Scientist: The target is an HPt domain-containing protein from Harpellales.

Target sequence: MQDSEILDHNIFNQLVEMDDDEHVFLSQLILNYFKHAETTFDKIRYCINTGDLDQLSRLGHSLKGSSASIGLTRMKQACERLQVLGKYKEQVDSNMPDEYLIEAAKIELKATEIEYKRVEEMFIYFFENQ

Starting nanobody: QVQLVESGGGLVQAGGSLRLSCTASGRTSILYAIAWFRQAPGKERDRVSAITLLSGRTWYHDSVKGRFTISRDNAKNTVYLQMNSLKPEDTAVYYCAAIDGLYINRESLYVYWGQGTQVTVSS

Predicted complex (target, then binder):
């Protein structure tokens, strides 16, 4: 079994190489990711509280795509698990009670936020040491 | 796009306190951090303190640690610098500045600057 790394350095290094002499592109890209992630976590909490599994899946898919685009392998996988929970009745077992899926989503959201804090610290360290 | 206005400067005796305010207006949603800089006559400008607007992470220059406290009120788009136990060497023009990126330790990347407010600490 192969463990995923927190950051795909091949993807990220390509983004670093695209950065301009004024240091705007990479910094704004990552800042926008932080804002997207934080907003998405708030929206997912709302979906969990209201039982909106369809919106949970859409939010997981959105943050998965953003995470993949900057090389965040573990965040991508965590967001995919949230996406799958939101589509669970459609794709896996239509008889699964919503309350079980909502409880699983609470647990997965907490794990996803822990991974996000790890990512946030990594990027903050990177930019503060440049 | 973003305007910063400082207030709260003035004359104070050594050992006294002042609170500076920095209020942001305009497209404030693009900002990541606000910092206080100061420049005394004949000296280079130094960063005194900074705070990130998303998470509230703070930084202090060693010369002010334990005496100055930076804080934020995002609802008011305002950052405060509480300056206690003031010394004559704290005398400077204090500027608030903001950055719309993550390189918060690079003064040259702070794009938005206030006009400055004078702080004078007398013996």
């Amino acid at each position: 079994m192969q463990d995923s790394e927190i950051l795909d350095h091949n993807i990220f290094n390509q983004l670093v190489e695209m950065d301009d002499d004024e240091h705007v592109f990479l910094s704004q890209l990552i800042l926008n990711y932080f804002k997207h992630a934080e907003t998405t976590f708030d929206k997912i909490r709302y979906c969990i509280n209201t039982g909106d599994l369809d919106q949970l899946s859409r939010l997981g898919h959105s943050l998965k795509g953003s995470s993949a685009s900057i090389g965040l392998t573990r965040m991508k996988q965590a967001c995919e698990r949230l996406q799958v929970l939101g589509k669970y009745k459609e794709q896996v077992d239509s008889n699964m009670p919503d309350e079980y899926l909502i409880e699983a989503a609470k647990i997965e959201l907490k794990a996803t936020e822990i991974e996000y804090k790890r990512v946030e610290e990594m990027f903050i360290y990177f930019f503060e040491n440049q | 796009q973003v305007q910063l206005v400082e207030s709260g400067g003035g004359l104070v005796q050594a050992g006294g306190s002042l609170r500076l305010s920095c209020t942001a207006s305009g497209r404030t949603s693009i900002l990541y951090a606000i910092a206080w800089f100061r420049q005394a006559p004949g000296k280079e400008r130094d960063r005194v303190s900074a705070i990130t607007l998303l998470s509230g992470r703070t930084w202090y220059h060693d010369s002010v640690k334990g005496r100055f406290t930076i804080s934020r009120d995002n609802a008011k788009n305002t950052v405060y610098l509480q300056m206690n136990s003031l010394k004559p060497e704290d005398t400077a023009v204090y500027y608030c500045a903001a950055i719309d990126g993550l390189y918060i330790n690079r003064e040259s990347l702070y794009v938005y600057w206030g006009q400055g407010t004078q702080v004078t600490v007398s013996s």

Every structure and binding outcome discussed here comes from computation rather than measurement.

The first round makes Y103T in the binder's CDR3. What happens?

Colleague: Predicted affinity decreases sharply. Y103 rests against target H23, S27, F127 and Q130, whereas the threonine variant cannot be placed reliably on the target. A small polar side chain probably covers too little of that patch. The starting design remains the parent.

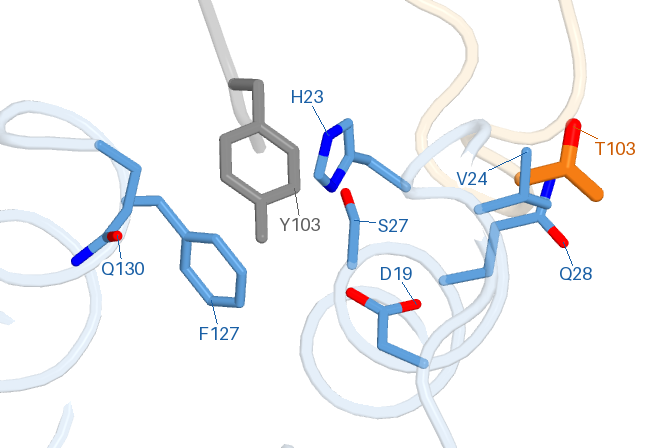
Y103T laid onto the earlier pose, with the old side chain gray, the new one orange and target residues, including H23, S27, F127 and Q130, blue. Only one of the repeated predictions is pictured each time, with dashes for its possible hydrogen bonds; the text counts only contacts that most of the models share.

Scientist: What about R57K in CDR2?

Colleague: The calculation disfavors it, so arginine stays. Both side chains lie against target I124, but only arginine forms a salt bridge with target E128. Lysine keeps the charge, which suggests that arginine's longer reach or broader charged tip matters.

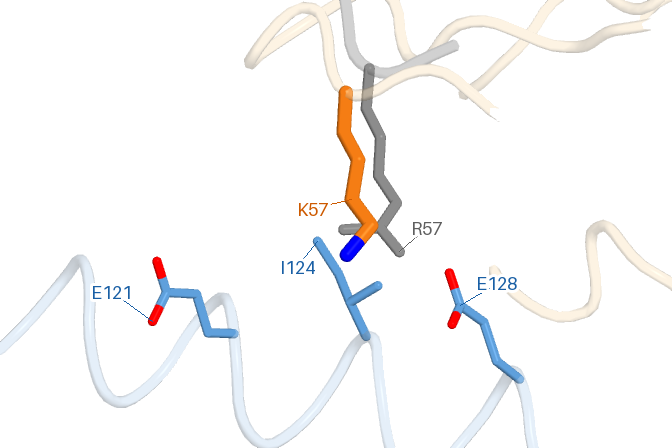
R57K with target E121, I124 and E128.

Scientist: And L102W, back in CDR3?

Colleague: That is a large predicted loss, and it is dropped. L102 nestles among target I30, L31, F34 and F127, while its backbone hydrogen-bonds to target S27. With tryptophan, no dependable binding arrangement emerges. The rigid double ring may be too big for this hydrophobic spot between helices.

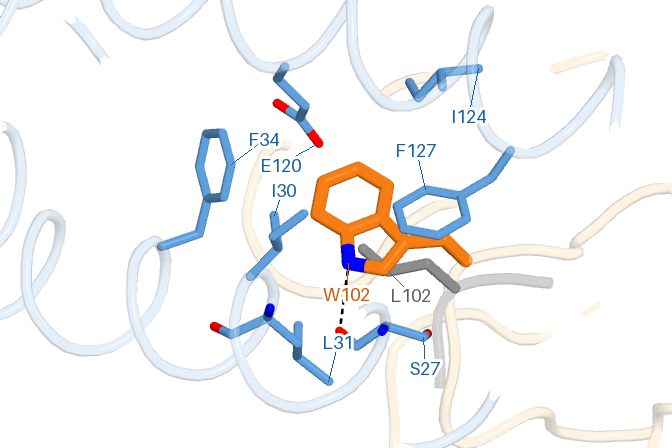
L102W with target residues including S27, I30, L31, F34 and F127.

Scientist: How does S55R in CDR2 fare?

Colleague: Predicted binding is improved, and this becomes the parent. Serine only grazes target E120, while arginine lies along it and forms salt bridges with both target E38 and E120. A long, positive side chain seems well suited to spanning these acidic helix residues. Elsewhere, binder D100 gains a hydrogen bond to target Q28.

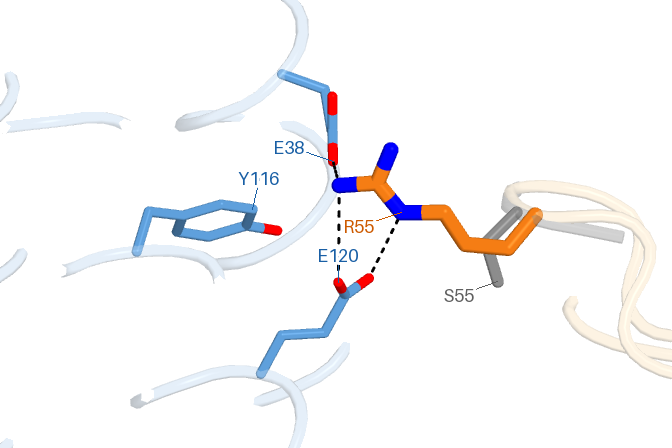
S55R with target E38, Y116 and E120.

Scientist: The next round makes I30S in the binder's CDR1.

Colleague: Predicted binding is essentially unchanged, and the parent keeps isoleucine. Either residue merely brushes target L31 and K35, so this side chain appears to contribute little. The bond from binder D100 to target Q28 disappears without an evident cost.

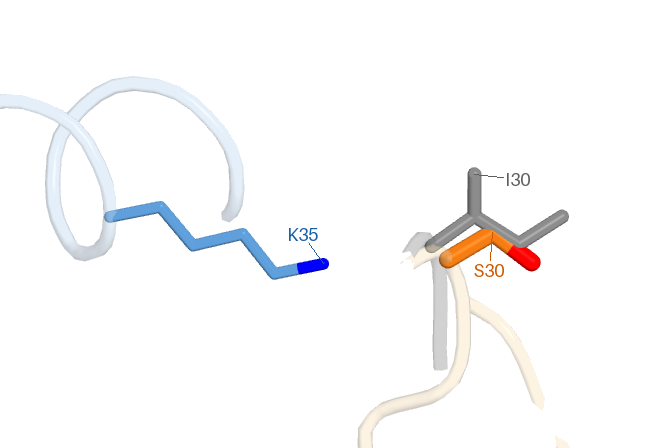
Binder edit I30S with target K35.

Scientist: What does G101Y do in CDR3?

Colleague: It is predicted to weaken binding and is not kept. Glycine hardly reaches target S27 and L31, while tyrosine leans on target V24 and Q28. Other contacts appear, including a salt bridge from binder R57 to target E121, but binder D100 loses its bond to target Q28. The contacts alone do not explain the loss.

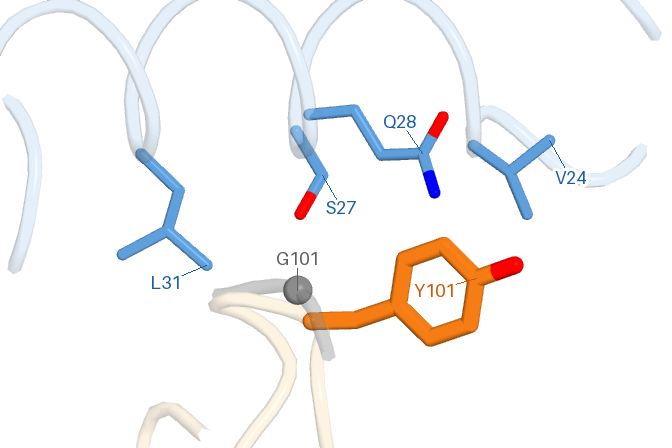
G101Y with target V24, S27, Q28 and L31.

Scientist: And G101N at the same position?

Colleague: Predicted affinity increases, so N101 joins R55 in the parent. Asparagine settles against target V24, and binder L109 now meets that valine too. Since tyrosine also reaches it, the difference may be that a modest side chain fits without disturbing its neighbors.

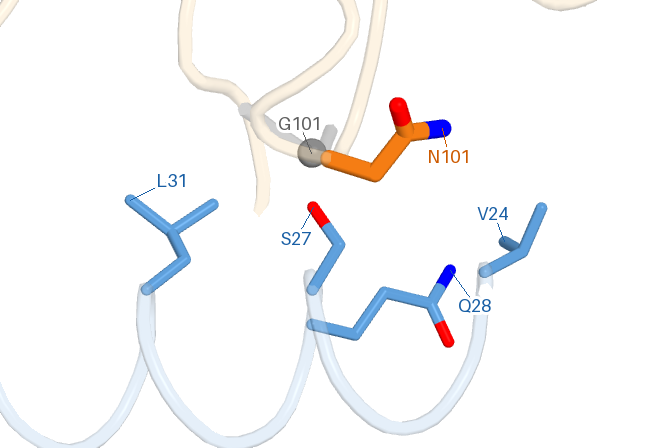
G101N with target V24, S27, Q28 and L31.

Scientist: What happens with R55G and Y103G together?

Colleague: The pair is strongly disfavored by the calculation and is discarded. Binder position 55 loses its salt bridges to target E38 and E120. Position 103 gives up a hydrogen bond to the backbone of target E22, along with close contact with target S27, F127 and Q130. The binder shifts, and its R57 no longer pairs with target E128. Either missing side chain could be responsible, or both.

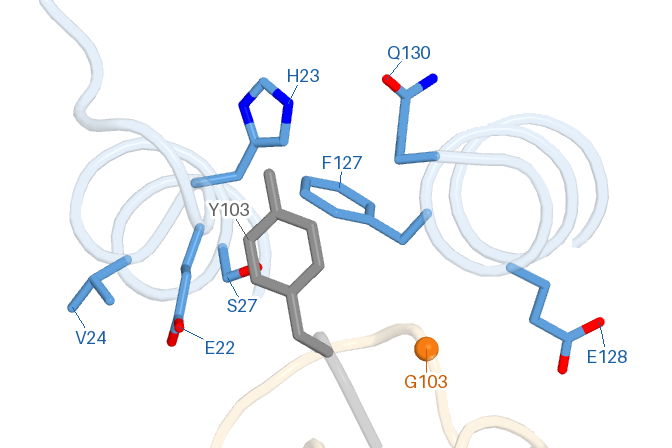
Y103G with target residues including E22, S27, F127 and Q130.

Scientist: How about Y32F in CDR1 with L109S in CDR3?

Colleague: Predicted binding is reduced, and the parent stands. Phenylalanine keeps tyrosine's contact with target L31 and adds target I124, but serine lets go of target V24, and binder R106 leaves target Q130. The loss could reflect the missing tyrosine hydroxyl or the missing leucine, and this round cannot separate them.

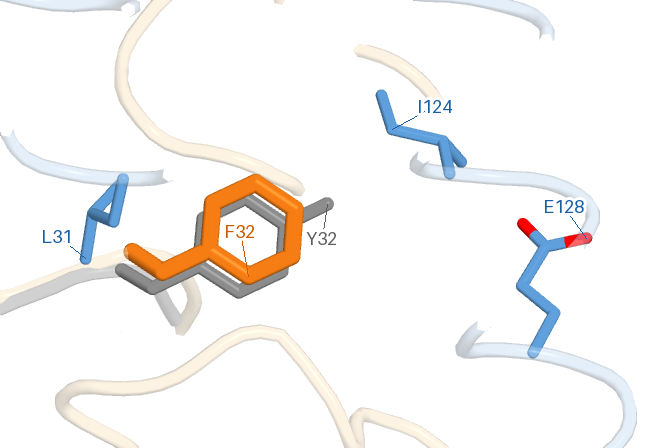
Y32F with target L31, I124 and E128.

Scientist: Next is N105I in CDR3.

Colleague: Predicted affinity decreases steeply, so asparagine is retained. Its amide hydrogen-bonds to the backbone of target E128, which isoleucine's hydrocarbon side chain cannot do. Isoleucine finds no lasting contact, and the binder adopts a different pose. That bond plausibly helps hold the loop in register.

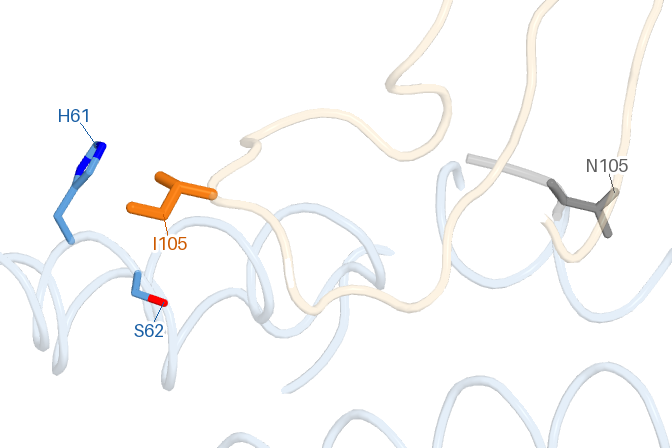
N105I, with the old binder laid onto the new pose, and target H61 and S62.

Scientist: What comes of D100Y, also in CDR3?

Colleague: A large predicted loss, and aspartate stays. The hydrogen bond to target Q28 gives way to glancing contact with target V24 and L31. Despite some new contacts elsewhere, binder S29 and L31 both lose their backbone hydrogen bonds to target K35. Because I30S sheds the Q28 bond harmlessly, this wider disturbance may matter more.

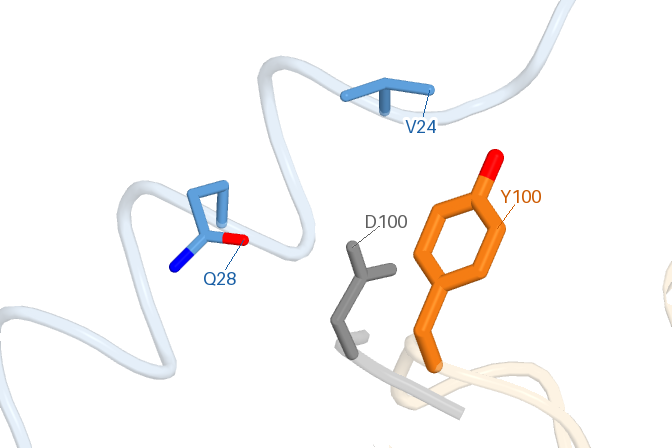
D100Y with target V24 and Q28.

Scientist: And I104P in the same loop?

Colleague: It is disfavored by the calculation and set aside. Both residues sit against target E128, so the contacts offer no explanation. Proline restricts the backbone and removes its amide hydrogen, which might suit this stretch poorly.

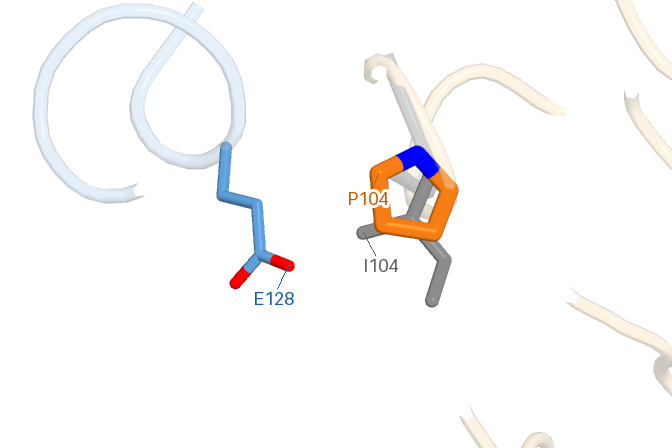
I104P with target E128.

Scientist: What if I104P comes with R55K?

Colleague: Predicted binding is greatly reduced, and neither edit is kept. Lysine preserves the salt bridges to target E38 and E120, and proline still meets target E128. However, the pose moves, separating binder L54 from target E38 and binder R106 from target Q130. The loss exceeds that of I104P alone, suggesting that lysine is an imperfect substitute, at least alongside proline.

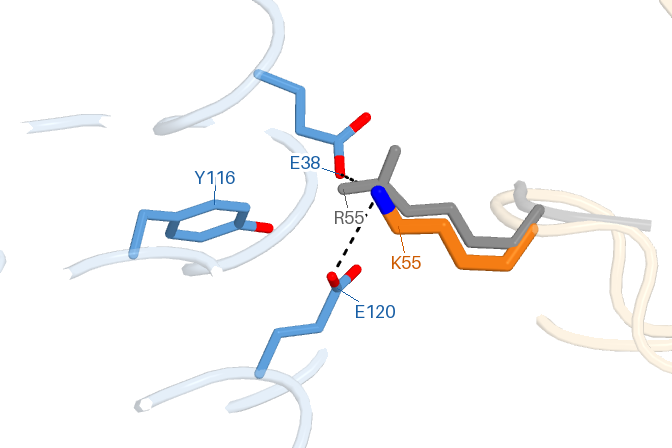
R55K with target E38, Y116 and E120.

Scientist: What does Y32F do by itself?

Colleague: It is predicted to weaken binding greatly, so tyrosine remains. The ring still touches target L31, but binder L31 loses its backbone bond to target K35, and binder L54 parts from target E38. Binder D100 now bonds to target Q28 through its backbone instead. The hydroxyl may support the loop arrangement indirectly, though why the loss is milder with L109S is unclear.

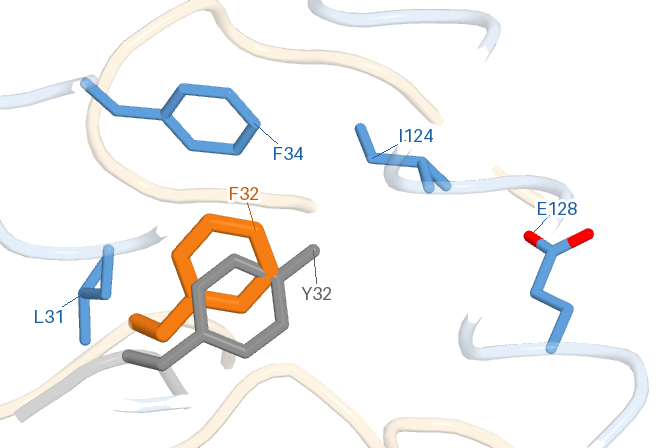
Y32F with target L31, F34, I124 and E128.

Scientist: This round combines S29D in CDR1 with V111P in CDR3.

Colleague: That gives a predicted gain, and both edits enter the parent. D29 keeps serine's backbone hydrogen bond to target K35, and neither residue at binder position 111 consistently touches the target, so the contacts leave the gain unexplained. Aspartate might attract the lysine, or proline might steady CDR3, but neither edit can be credited alone.

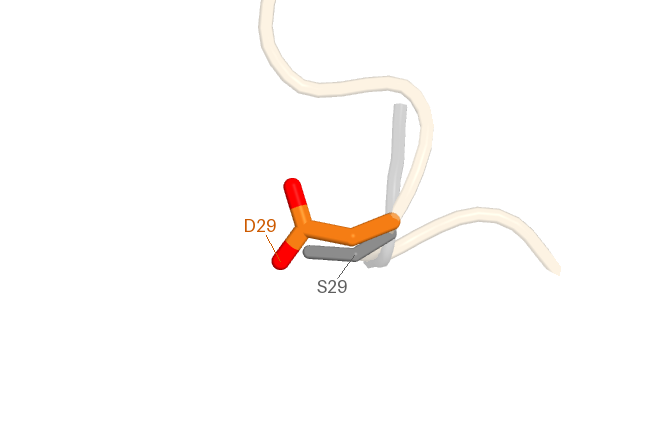
S29D, with no target residue close enough to be drawn.

Scientist: And Y103I in CDR3?

Colleague: Predicted affinity stays about level, and the parent keeps tyrosine. Isoleucine still covers target H23, S27 and F127, exchanging target Q130 for V24. Binder N101 loses touch with that valine, while binder R106 gains a salt bridge to target E22. Set beside threonine's result in an earlier parent, this suggests that nonpolar bulk matters more here than an aromatic ring.

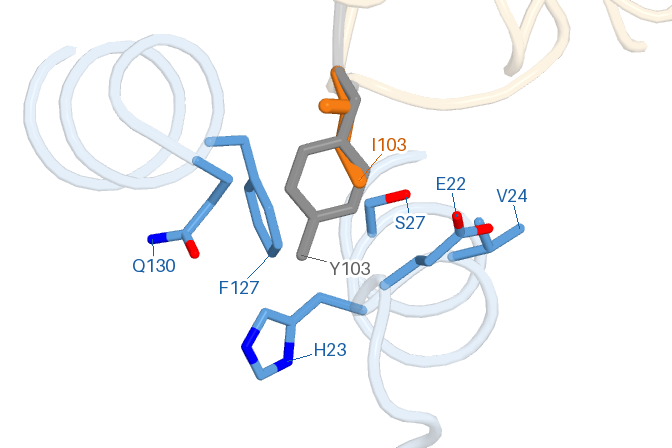
Y103I with target E22, H23, V24, S27, F127 and Q130.

Scientist: Which design comes out best overall?

Colleague: The one carrying S29D, S55R, G101N and V111P. Its predicted binding is much improved over the start, and its interface is modelled with confidence.

Final sequence: QVQLVESGGGLVQAGGSLRLSCTASGRTDILYAIAWFRQAPGKERDRVSAITLLRGRTWYHDSVKGRFTISRDNAKNTVYLQMNSLKPEDTAVYYCAAIDNLYINRESLYPYWGQGTQVTVSS

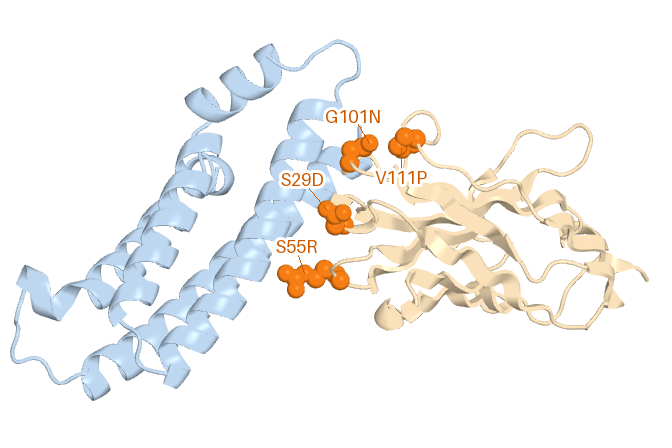
The whole final complex, with the target pale blue, the binder pale orange and the side chains that differ from the start as orange spheres.

Scientist: So what does this target want from a binder?

Colleague: The predictions favor a fitted hydrophobic center in CDR3: leucine at 102 against target I30, L31, F34 and F127, and tyrosine or isoleucine at 103 against target H23, S27 and F127. Beside it, they favor binder Y32, hydroxyl included, on target L31, and binder N101 and L109 on target V24.

Around that center, they favor arginines facing acids, with binder R55 reaching target E38 and E120 and binder R57 reaching target E128. Hydrogen bonds complete the modelled interface, from binder N105 to the backbone of target E128, from binder D100 to target Q28, and from the CDR1 backbone to target K35.

On the binder, the predictions argue against large aromatics at 100, 101 or 102, small residues at 103, proline at 104, isoleucine at 105, phenylalanine at 32 and lysine in place of either arginine. They appear to reward reach and fit, since matching a charge or adding contacts does not by itself improve predicted binding.